# Designing a minibinder against gluconokinase

The target is gluconokinase from Pseudooctadecabacter.

Target sequence: MKIVVMGVAGCGKTTLGVAAAQELEAVFIDADDLHPQDNIDHMSAGKPLTDEMRWPWLDACGEALRSHDRIVLGCSALRRSYRDHLRNYVPDFRLVYPRVTEETIRDRFKRRTGHFMPERLISSQFRTLEPPTIDENPILMPASLPVQRAARLVASIVLAK

Starting binder sequence: MIAEIFKSMSPEERREFIERFAKEQKKQGKTRDEAEKILWKAGIYEADPEVYVNFNEIFINLR

Co-folded model of the target and the binder:
């Protein structure tokens, strides 16, 4: 059982991913914890990652997916090519997409105490975002759904059939 | 467009539509994934994203 929860920062990947992993008795792994140190240093300097820097990170994500029998991976995976890279490791993982608008994300970050995301970073993520297509067979999830209801629905869909 | 007709419906009419759709798809032997793709191609997800939640809750419990 292999699940990837994708989406932009602030869409609820971690919250939904943790809750879904609990429902499915799976491990939850945050893909951000799998970055090599060079990527961490680059991002800490305020620089966006290049695709060349992303491939080793996506390799680590793919290996995590492959090496665990029951896993929920929280990973932005904003481009189709990144998701296809993960499919080289696990061709049949189930994709979960908590869909949010750019306006909703901006509002969420404005409300966070002591936490500010620059406007250009939000815009950059939405510019990068390639929403899943039908052939990816995603579980589409409205961001407004309470997290426990969303997690139970993900589990029900994954276990059905 | 089916999506525009769906947007003109009341919440009760939308729920009735989705329930009838789910029952018909199940009767035809469609999987949940096959039935959901029909709603996606019709543009209903864009018109009302909550419809996928209602559809799935209904379809999974039909048996």
């Amino acid at each position: 059982m292999k699940i990837v929860v994708m989406g932009v920062a602030g869409c609820g990947k971690t919250t939904l991913g943790v809750a879904a992993a609990q429902e499915l008795e799976a491990v939850f792994i945050d893909a951000d914890d799998l970055h090599p140190q060079d990527n961490i240093d680059h991002m800490s300097a305020g620089k966006p990652l290049t695709d060349e820097m992303r491939w080793p990170w996506l390799d680590a994500c793919g290996e995590a997916l492959r090496s665990h029998d029951r896993i929920v991976l929280g990973c932005s995976a904003l481009r189709r090519s990144y998701r296809d890279h993960l499919r080289n490791y696990v061709p049949d993982f189930r994709l979960v997409y908590p869909r949010v608008t750019e306006e909703t994300i901006r509002d969420r970050f404005k409300r966070r105490t002591g936490h500010f995301m620059p406007e250009r970073l939000i815009s950059s993520q939405f510019r990068t975002l390639e929403p899943p297509t039908i052939d990816e067979n995603p579980i589409l999830m409205p961001a407004s759904l309470p997290v426990q209801r969303a997690a139970r629905l993900v589990a029900s869909i994954v276990l059905a059939k | 467009m089916i999506a525009e007709i769906f947007k003109s419906m009341s919440p009760e009419e939308r729920r009735e539509f989705i329930e009838r759709f789910a029952k018909e798809q199940k009767k035809q032997g469609k999987t949940r994934d096959e039935a959901e793709k029909i709603l996606w191609k019709a543009g209903i997800y864009e018109a009302d994203p909550e419809v996928y939640v209602n559809f799935n809750e209904i379809f999974i419990n039909l048996r």

All structures and outcomes here are a model's predictions, plausible but untested by experiment.

## 1. Ile60→Leu

The first mutation is Ile60→Leu, in the binder's fourth helix. The starting design has no reliable placement on the target, so Ile60 has no identifiable partners.

The change is predicted to be advantageous, and the variant becomes the template, the design on which further mutations are made. Leu60 rests against Ser156 and Ile157 in a target helix. Leucine branches farther from the backbone than isoleucine, which may suit both its own helix and this surface.

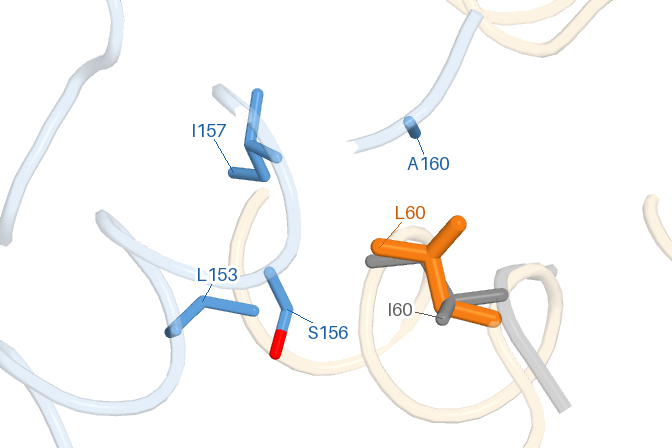
Ile60→Leu beside target Leu153, Ser156, Ile157 and Ala160, with the old side chain gray, the new one orange and target residues blue. These views use one predicted model apiece and draw its polar contacts as dashes; only those that persist from model to model count as bonds in the text.

## 2. Asn54→Ser

Binder Asn54, also in helix 4, has no stable contact with the target. Replacing it with serine is predicted to be advantageous, and Ser54 joins the template. It makes no stable contact either, so the interface does not explain the gain.

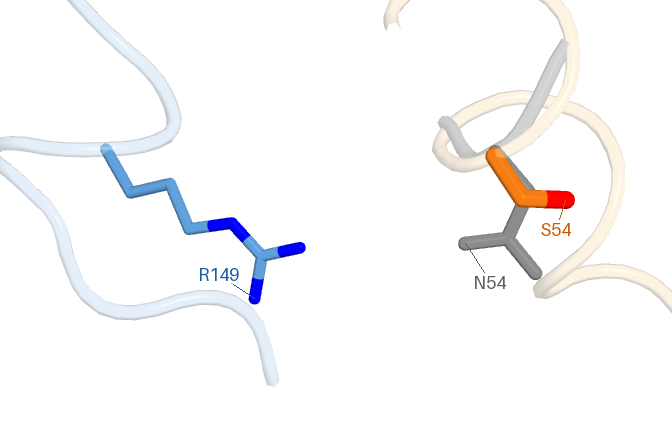
Asn54→Ser, shown with target Arg149.

## 3. Arg32→Trp, Lys37→Leu and Val53→Trp

In binder helix 3, Arg32 lies against target Ile157, close to the like charge of Arg94, and Lys37 touches target Ile134. Val53, in helix 4, nestles among target Pro142, Leu145 and Leu153.

Together the mutations are predicted to be severely damaging, and the template stands. The model can no longer place the binder reliably. Two bulky tryptophans may crowd the interface, but no single mutation can be blamed.

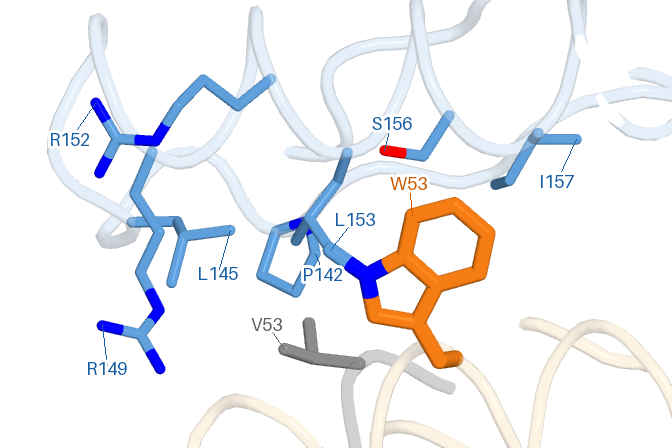
Val53→Trp with nearby target residues, including Pro142, Leu145 and Leu153.

## 4. Leu60→Met

This step exchanges binder Leu60, which meets target Ser156 and Ile157, for methionine. The model predicts a damaging effect, so leucine stays. Met60 keeps Ser156 but loses Ile157, suggesting that leucine's forked end covers this patch better than a flexible, unbranched chain.

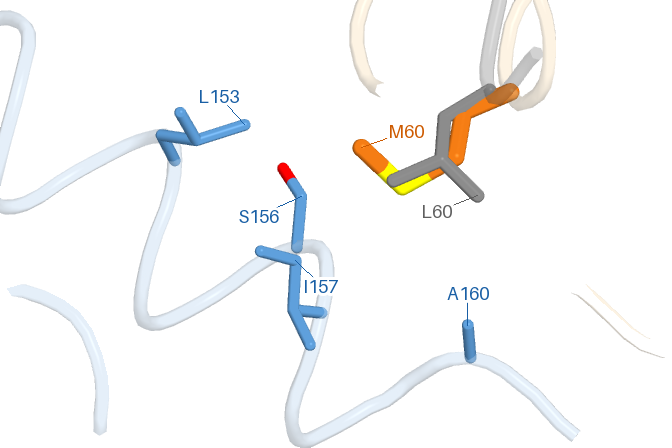
Leu60→Met beside target Ser156 and Ile157.

## 5. Trp40→Phe

Trp40, in binder helix 3, spans target Thr133, Ile134, Pro138 and Leu140. Phenylalanine in its place is predicted to be severely damaging and is not kept.

Phe40 reaches only Ile134 and Leu140, and binder Lys37 also loses its contact with Ile134. Tryptophan's double ring seems necessary to cover this largely nonpolar stretch of loop and strand.

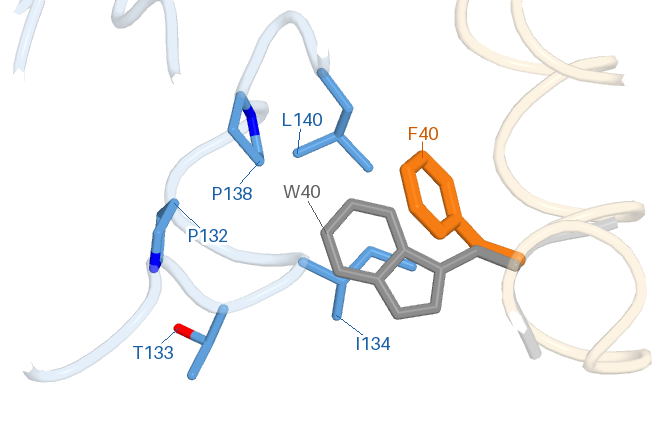
Trp40→Phe with target Thr133, Ile134, Pro138 and Leu140.

## 6. Ile2→Leu, Asn56→Ser and Arg63→Gln

Binder Ile2, in helix 1, and Arg63, at the C-terminus, have no lasting target contacts. Asn56, in helix 4, touches target Ile157.

The combination is predicted to be advantageous, and all three enter the template. Ser56 lies against target Leu153 instead, and binder Lys37 gains target Asn137, while Leu2 and Gln63 remain unengaged. A smaller residue at 56 may let the helices sit closer, though its share of the gain is not isolated.

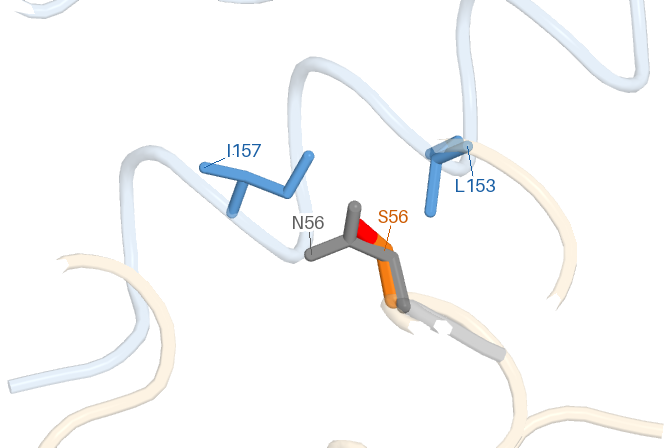
Asn56→Ser with target Leu153 and Ile157.

## 7. Tyr45→Glu, Tyr52→Leu and Val53→Leu

Tyr45, in a binder loop, hydrogen-bonds to target Arg99 and leans on both it and Leu140. Tyr52, in helix 4, also meets Leu140, while Val53 sits among target Pro142, Leu145 and Leu153.

This set is predicted to be highly damaging, leaving the template unchanged. Glu45 forms a salt bridge with Arg99 and retains Leu140, and Leu53 adds target Met141. However, Leu52 only grazes Leu140, and binder Ser56 loses Leu153. Lost aromatic surface or extra bulk at 53 could outweigh the new contacts.

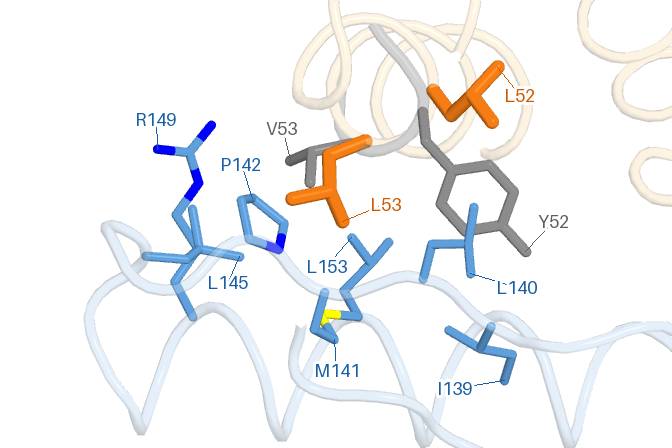
Val53→Leu and Tyr52→Leu with target Leu140, Met141, Pro142, Leu145 and Leu153.

## 8. Arg20→Lys, Trp40→Tyr and Tyr45→Gln

Arg20, in binder helix 2, has no consistent target partner. Trp40 covers target Thr133, Ile134, Pro138 and Leu140, and Tyr45 engages target Arg99 and Leu140.

The prediction is again severely damaging, and none is adopted. Tyr40 holds only Ile134, Gln45 merely brushes Arg99 and Leu140, and Lys20 stays unengaged. Binder Lys37 and Lys41 lose target Asn137 and Ile134, respectively. Given step 5, losing tryptophan is a likely contributor.

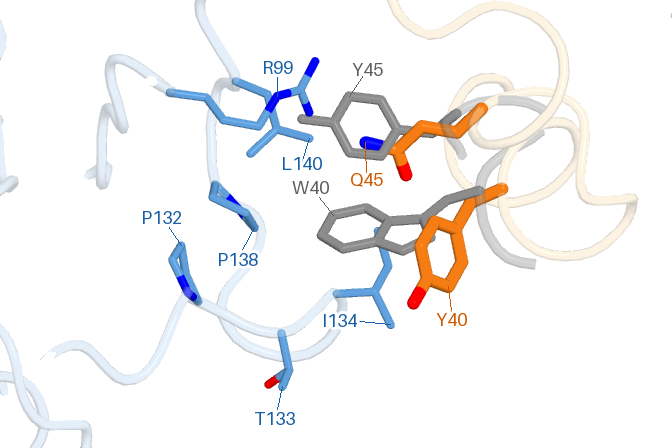
Trp40→Tyr and Tyr45→Gln with target Arg99, Thr133, Ile134, Pro138 and Leu140.

## 9. Asp33→Asn, Glu57→Pro and Leu60→Ile

Asp33, in binder helix 3, forms a salt bridge with target Arg94 and a hydrogen bond with Asn137. In helix 4, Glu57 pairs with target Arg149, and Leu60 meets target Ser156 and Ile157.

These mutations are predicted to be severely damaging and are dropped. No dependable binding arrangement emerges. Each is a plausible cause: Asn33 removes a paired charge, Pro57 removes another and may disrupt the helix, and Ile60 undoes step 1.

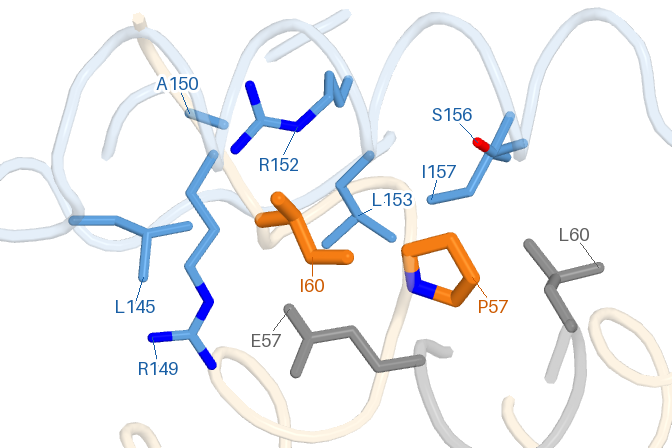
Leu60→Ile and Glu57→Pro, laid onto the earlier design's pose, with target Arg149, Leu153, Ser156 and Ile157.

## 10. Ala3→Lys, Glu36→Ser and Pro49→Glu

Binder Ala3, in helix 1, and Glu36, in helix 3, make no stable target contact. Pro49, in helix 4, just skims target Arg99.

The model predicts the trio to be advantageous, making this the new template. Glu49 lies along Arg99 and forms a salt bridge with it, while Lys3 and Ser36 find no steady partner. The charge pair is an appealing explanation, but this step cannot separate it from the other changes.

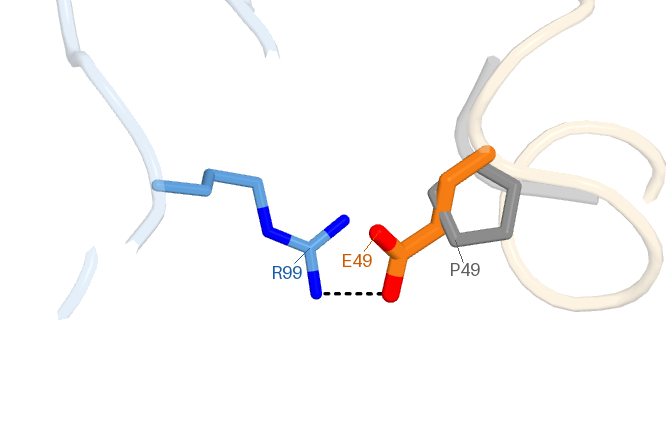
Pro49→Glu beside target Arg99.

## 11. Lys41→Met

Lys41, in binder helix 3, rests on target Ile134. Methionine here is predicted to be tolerated, with essentially no change, so the template keeps lysine. Met41 makes the same contact, suggesting that it depends on the side chain's nonpolar length more than on charge.

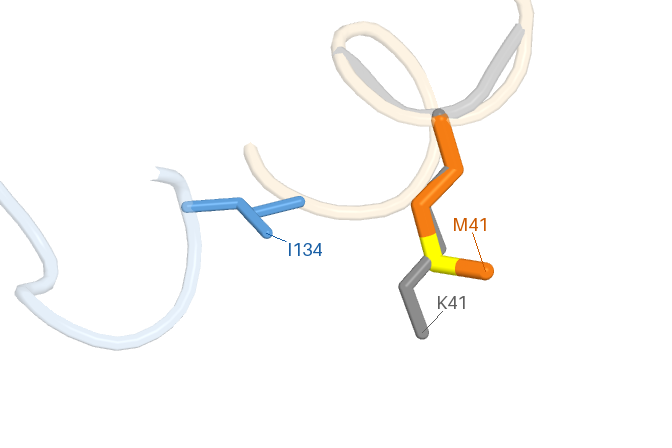
Lys41→Met beside target Ile134.

## 12. Val53→Met

Binder Val53, surrounded by target Pro142, Leu145 and Leu153, becomes methionine. This mutation alone is predicted to be severely damaging, and valine remains.

Met53 keeps all three partners and adds target Met141, while binder Glu57 gains target Leu153. The contacts alone do not account for the loss. One inference is that the site is sized for valine, and a longer side chain strains the surrounding fit.

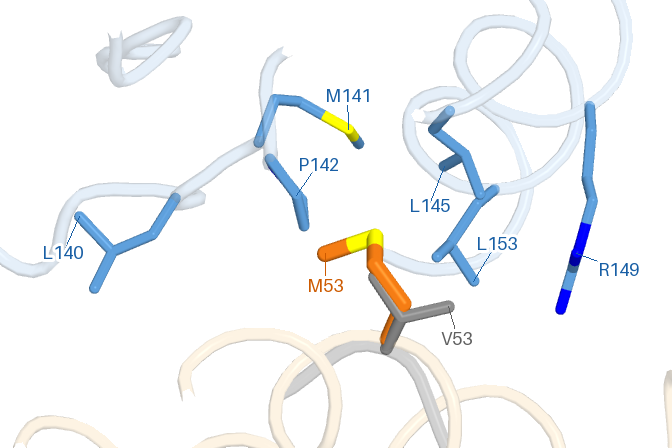
Val53→Met among target Met141, Pro142, Leu145 and Leu153.

## 13. Lys37→Asn

Binder Lys37 touches target Ile134 and Asn137. Shortening it to asparagine is predicted to be tolerated, without a gain, and the template is unchanged. Asn37 retains only Ile134, so neither the positive charge nor this contact with Asn137 appears essential.

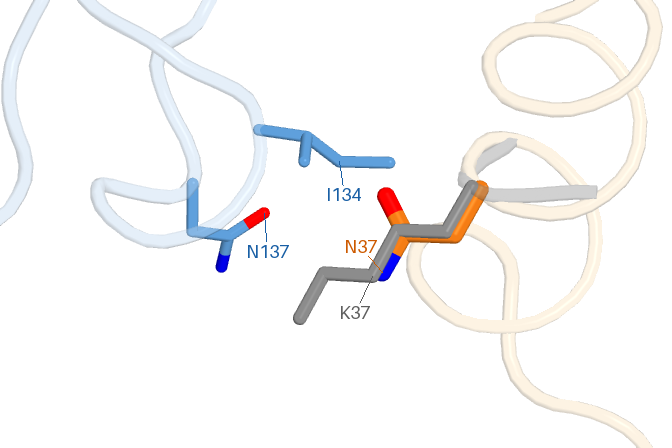
Lys37→Asn with target Ile134 and Asn137.

## 14. Tyr52→Ile

In the current template, binder Tyr52 hydrogen-bonds to the backbone of target Pro138 and lies over Ile139 and Leu140. Isoleucine is predicted to be tolerated, faring about equally, and tyrosine stays.

Ile52 loses the hydrogen bond and Ile139, keeps Leu140, and reaches target Arg99 and Pro142. Binder Glu49 also gains Pro142. The new packing may offset what is lost.

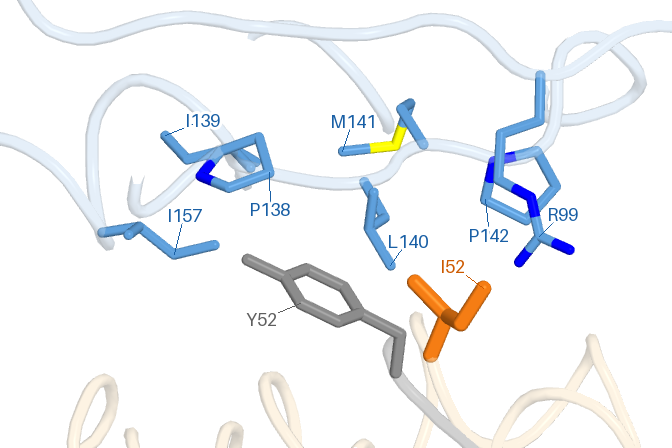
Tyr52→Ile with target Arg99, Pro138, Ile139, Leu140 and Pro142.

## 15. Glu49→Ala

This step trims binder Glu49, the salt-bridge partner of target Arg99, to alanine. The predicted effect is neutral: the mutation is tolerated but not carried forward.

Ala49 hardly reaches Arg99, so the salt bridge seems dispensable. The gain in step 10 may instead come from removing proline or from the other two mutations.

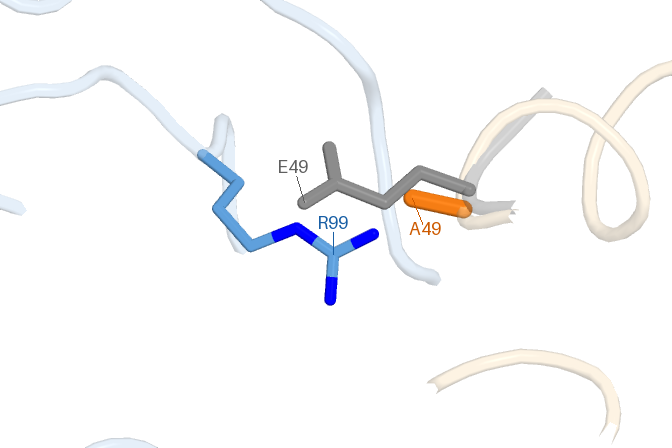
Glu49→Ala beside target Arg99.

## 16. Lys37→Arg, Val53→Phe and Leu60→Trp

Binder Lys37 contacts target Ile134 and Asn137; Val53 contacts Pro142, Leu145 and Leu153; and Leu60 contacts Ser156 and Ile157.

Enlarging all three is predicted to be severely damaging, so the template holds. The binder has no trustworthy placement. Crowding at 53 and 60 is a reasonable suspicion, since methionine alone is unfavorable at each.

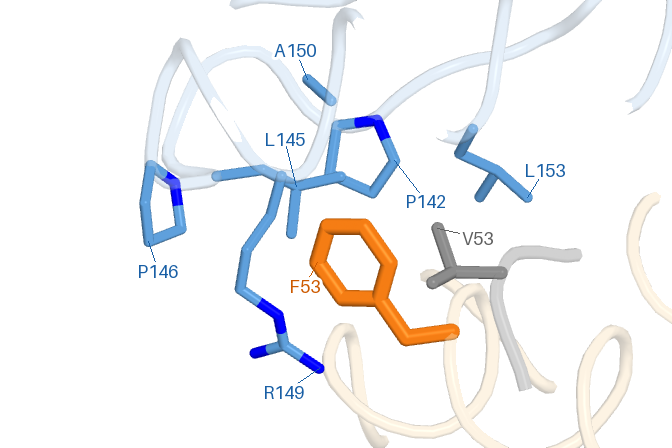
Val53→Phe with target Pro142, Leu145, Arg149 and Leu153.

## 17. Lys37→Asn, Glu49→Trp and Val53→Tyr

In the template, binder Lys37 meets target Ile134 and Asn137, Glu49 pairs with target Arg99, and Val53 occupies its site beside target Pro142, Leu145 and Leu153.

A strongly damaging effect is predicted, and the variant is set aside. Asn37 keeps only Ile134, Trp49 touches Arg99 without a salt bridge, and Tyr53 trades Leu153 for target Arg149. Binder Tyr52 gains a hydrogen bond to the backbone of target Leu140. Because Asn37 is tolerated alone, the two new aromatics are the likelier causes.

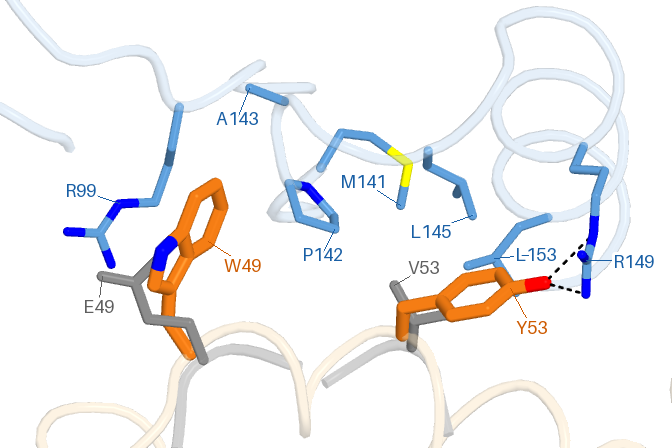
Val53→Tyr and Glu49→Trp with target Arg99, Pro142, Leu145, Arg149 and Leu153.

## 18. Lys37→His, Lys41→Ile and Val53→Ile

Both binder lysines touch target Ile134, with Lys37 also reaching Asn137. Val53 adjoins target Pro142, Leu145 and Leu153.

The three mutations are predicted to be severely damaging and are not retained. His37 keeps only Ile134, Ile41 has no stable contact, and Ile53 meets Leu145 and Arg149 but loses Pro142 and Leu153.

Binder Tyr52 gains a hydrogen bond to the backbone of target Leu140, but binder Asp33, Trp40 and Leu62 lose their links to target Asn137, Thr133 and Ser156, respectively. Such scattered changes suggest the whole binder shifts, perhaps partly because of the extra carbon at 53.

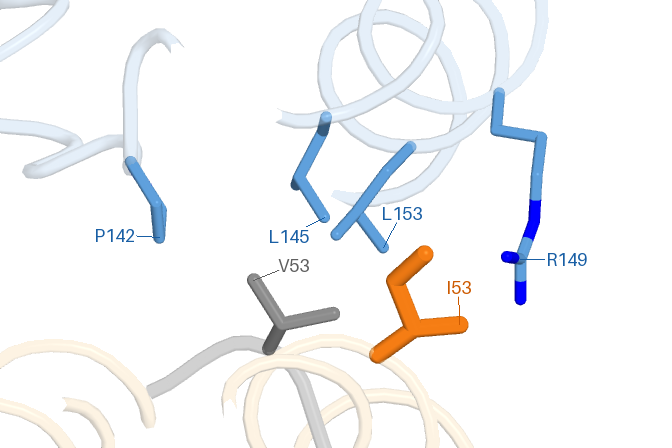
Val53→Ile with target Pro142, Leu145, Arg149 and Leu153.

## 19. Tyr45→Lys, Tyr52→Ile and Glu57→Ala

Binder Tyr45 has no steady target contact in this template. Tyr52 engages target Pro138, Ile139 and Leu140, and Glu57 forms a salt bridge with target Arg149.

The result is predicted to be highly damaging, and the template is kept. Lys45 grazes target Leu140, Ile52 moves to target Met141, Pro142 and Leu153, and Ala57 has no partner. Binder Glu49 exchanges its Arg99 salt bridge for a hydrogen bond to target Ser144 and contact with Leu145, while Val53 loses Pro142 and Leu145.

Helix 4 appears to slide. Since Ile52 is tolerated alone, suspicion falls on the lost Arg149 salt bridge, a positive Lys45 that might repel Arg99, or the combination.

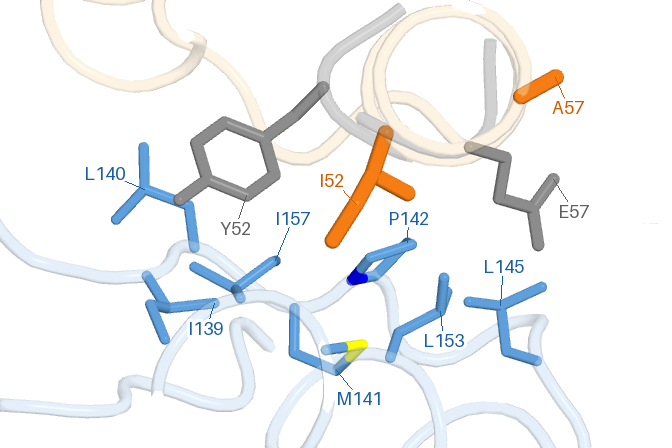
Tyr52→Ile and Glu57→Ala with target Leu140, Met141, Pro142, Leu145 and Leu153.

## The best design and what the target favors

The best design is the template from step 10, carrying Ile2→Leu, Ala3→Lys, Glu36→Ser, Pro49→Glu, Asn54→Ser, Asn56→Ser, Ile60→Leu and Arg63→Gln. It is predicted to be far better than the start, with a confidently modelled interface.

Final binder sequence: MLKEIFKSMSPEERREFIERFAKEQKKQGKTRDEASKILWKAGIYEADEEVYVSFSEIFLNLQ

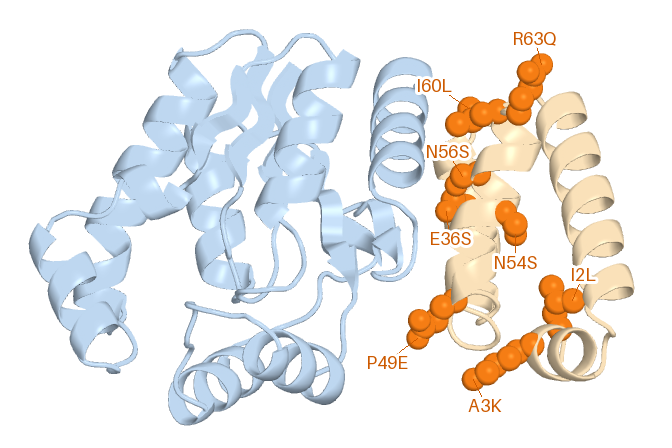
The final complex, with the target pale blue, the binder pale orange and side chains that differ from the start as orange spheres.

Binder helices 3 and 4 carry the interface, and the predictions favor three closely fitted nonpolar side chains there: tryptophan at 40 across target Thr133, Ile134, Pro138 and Leu140; valine at 53 among Pro142, Leu145 and Leu153; and leucine at 60 against Ser156 and Ile157. A small serine at 56 is compatible with target Leu153.

The predictions also favor keeping binder Asp33 and Glu57 opposite target Arg94 and Arg149, although neither is tested alone. There is more freedom at binder positions 37, 41, 49 and 52, which individually accept asparagine, methionine, alanine and isoleucine, respectively.

The changes to avoid, by these predictions, are a smaller ring at 40, a replacement for leucine at 60, and anything larger than valine at 53. Every variant enlarged at 53 fares far worse, though only methionine is tried alone. On this target, an added contact or salt bridge appears to count for less than preserving the fit of these core residues.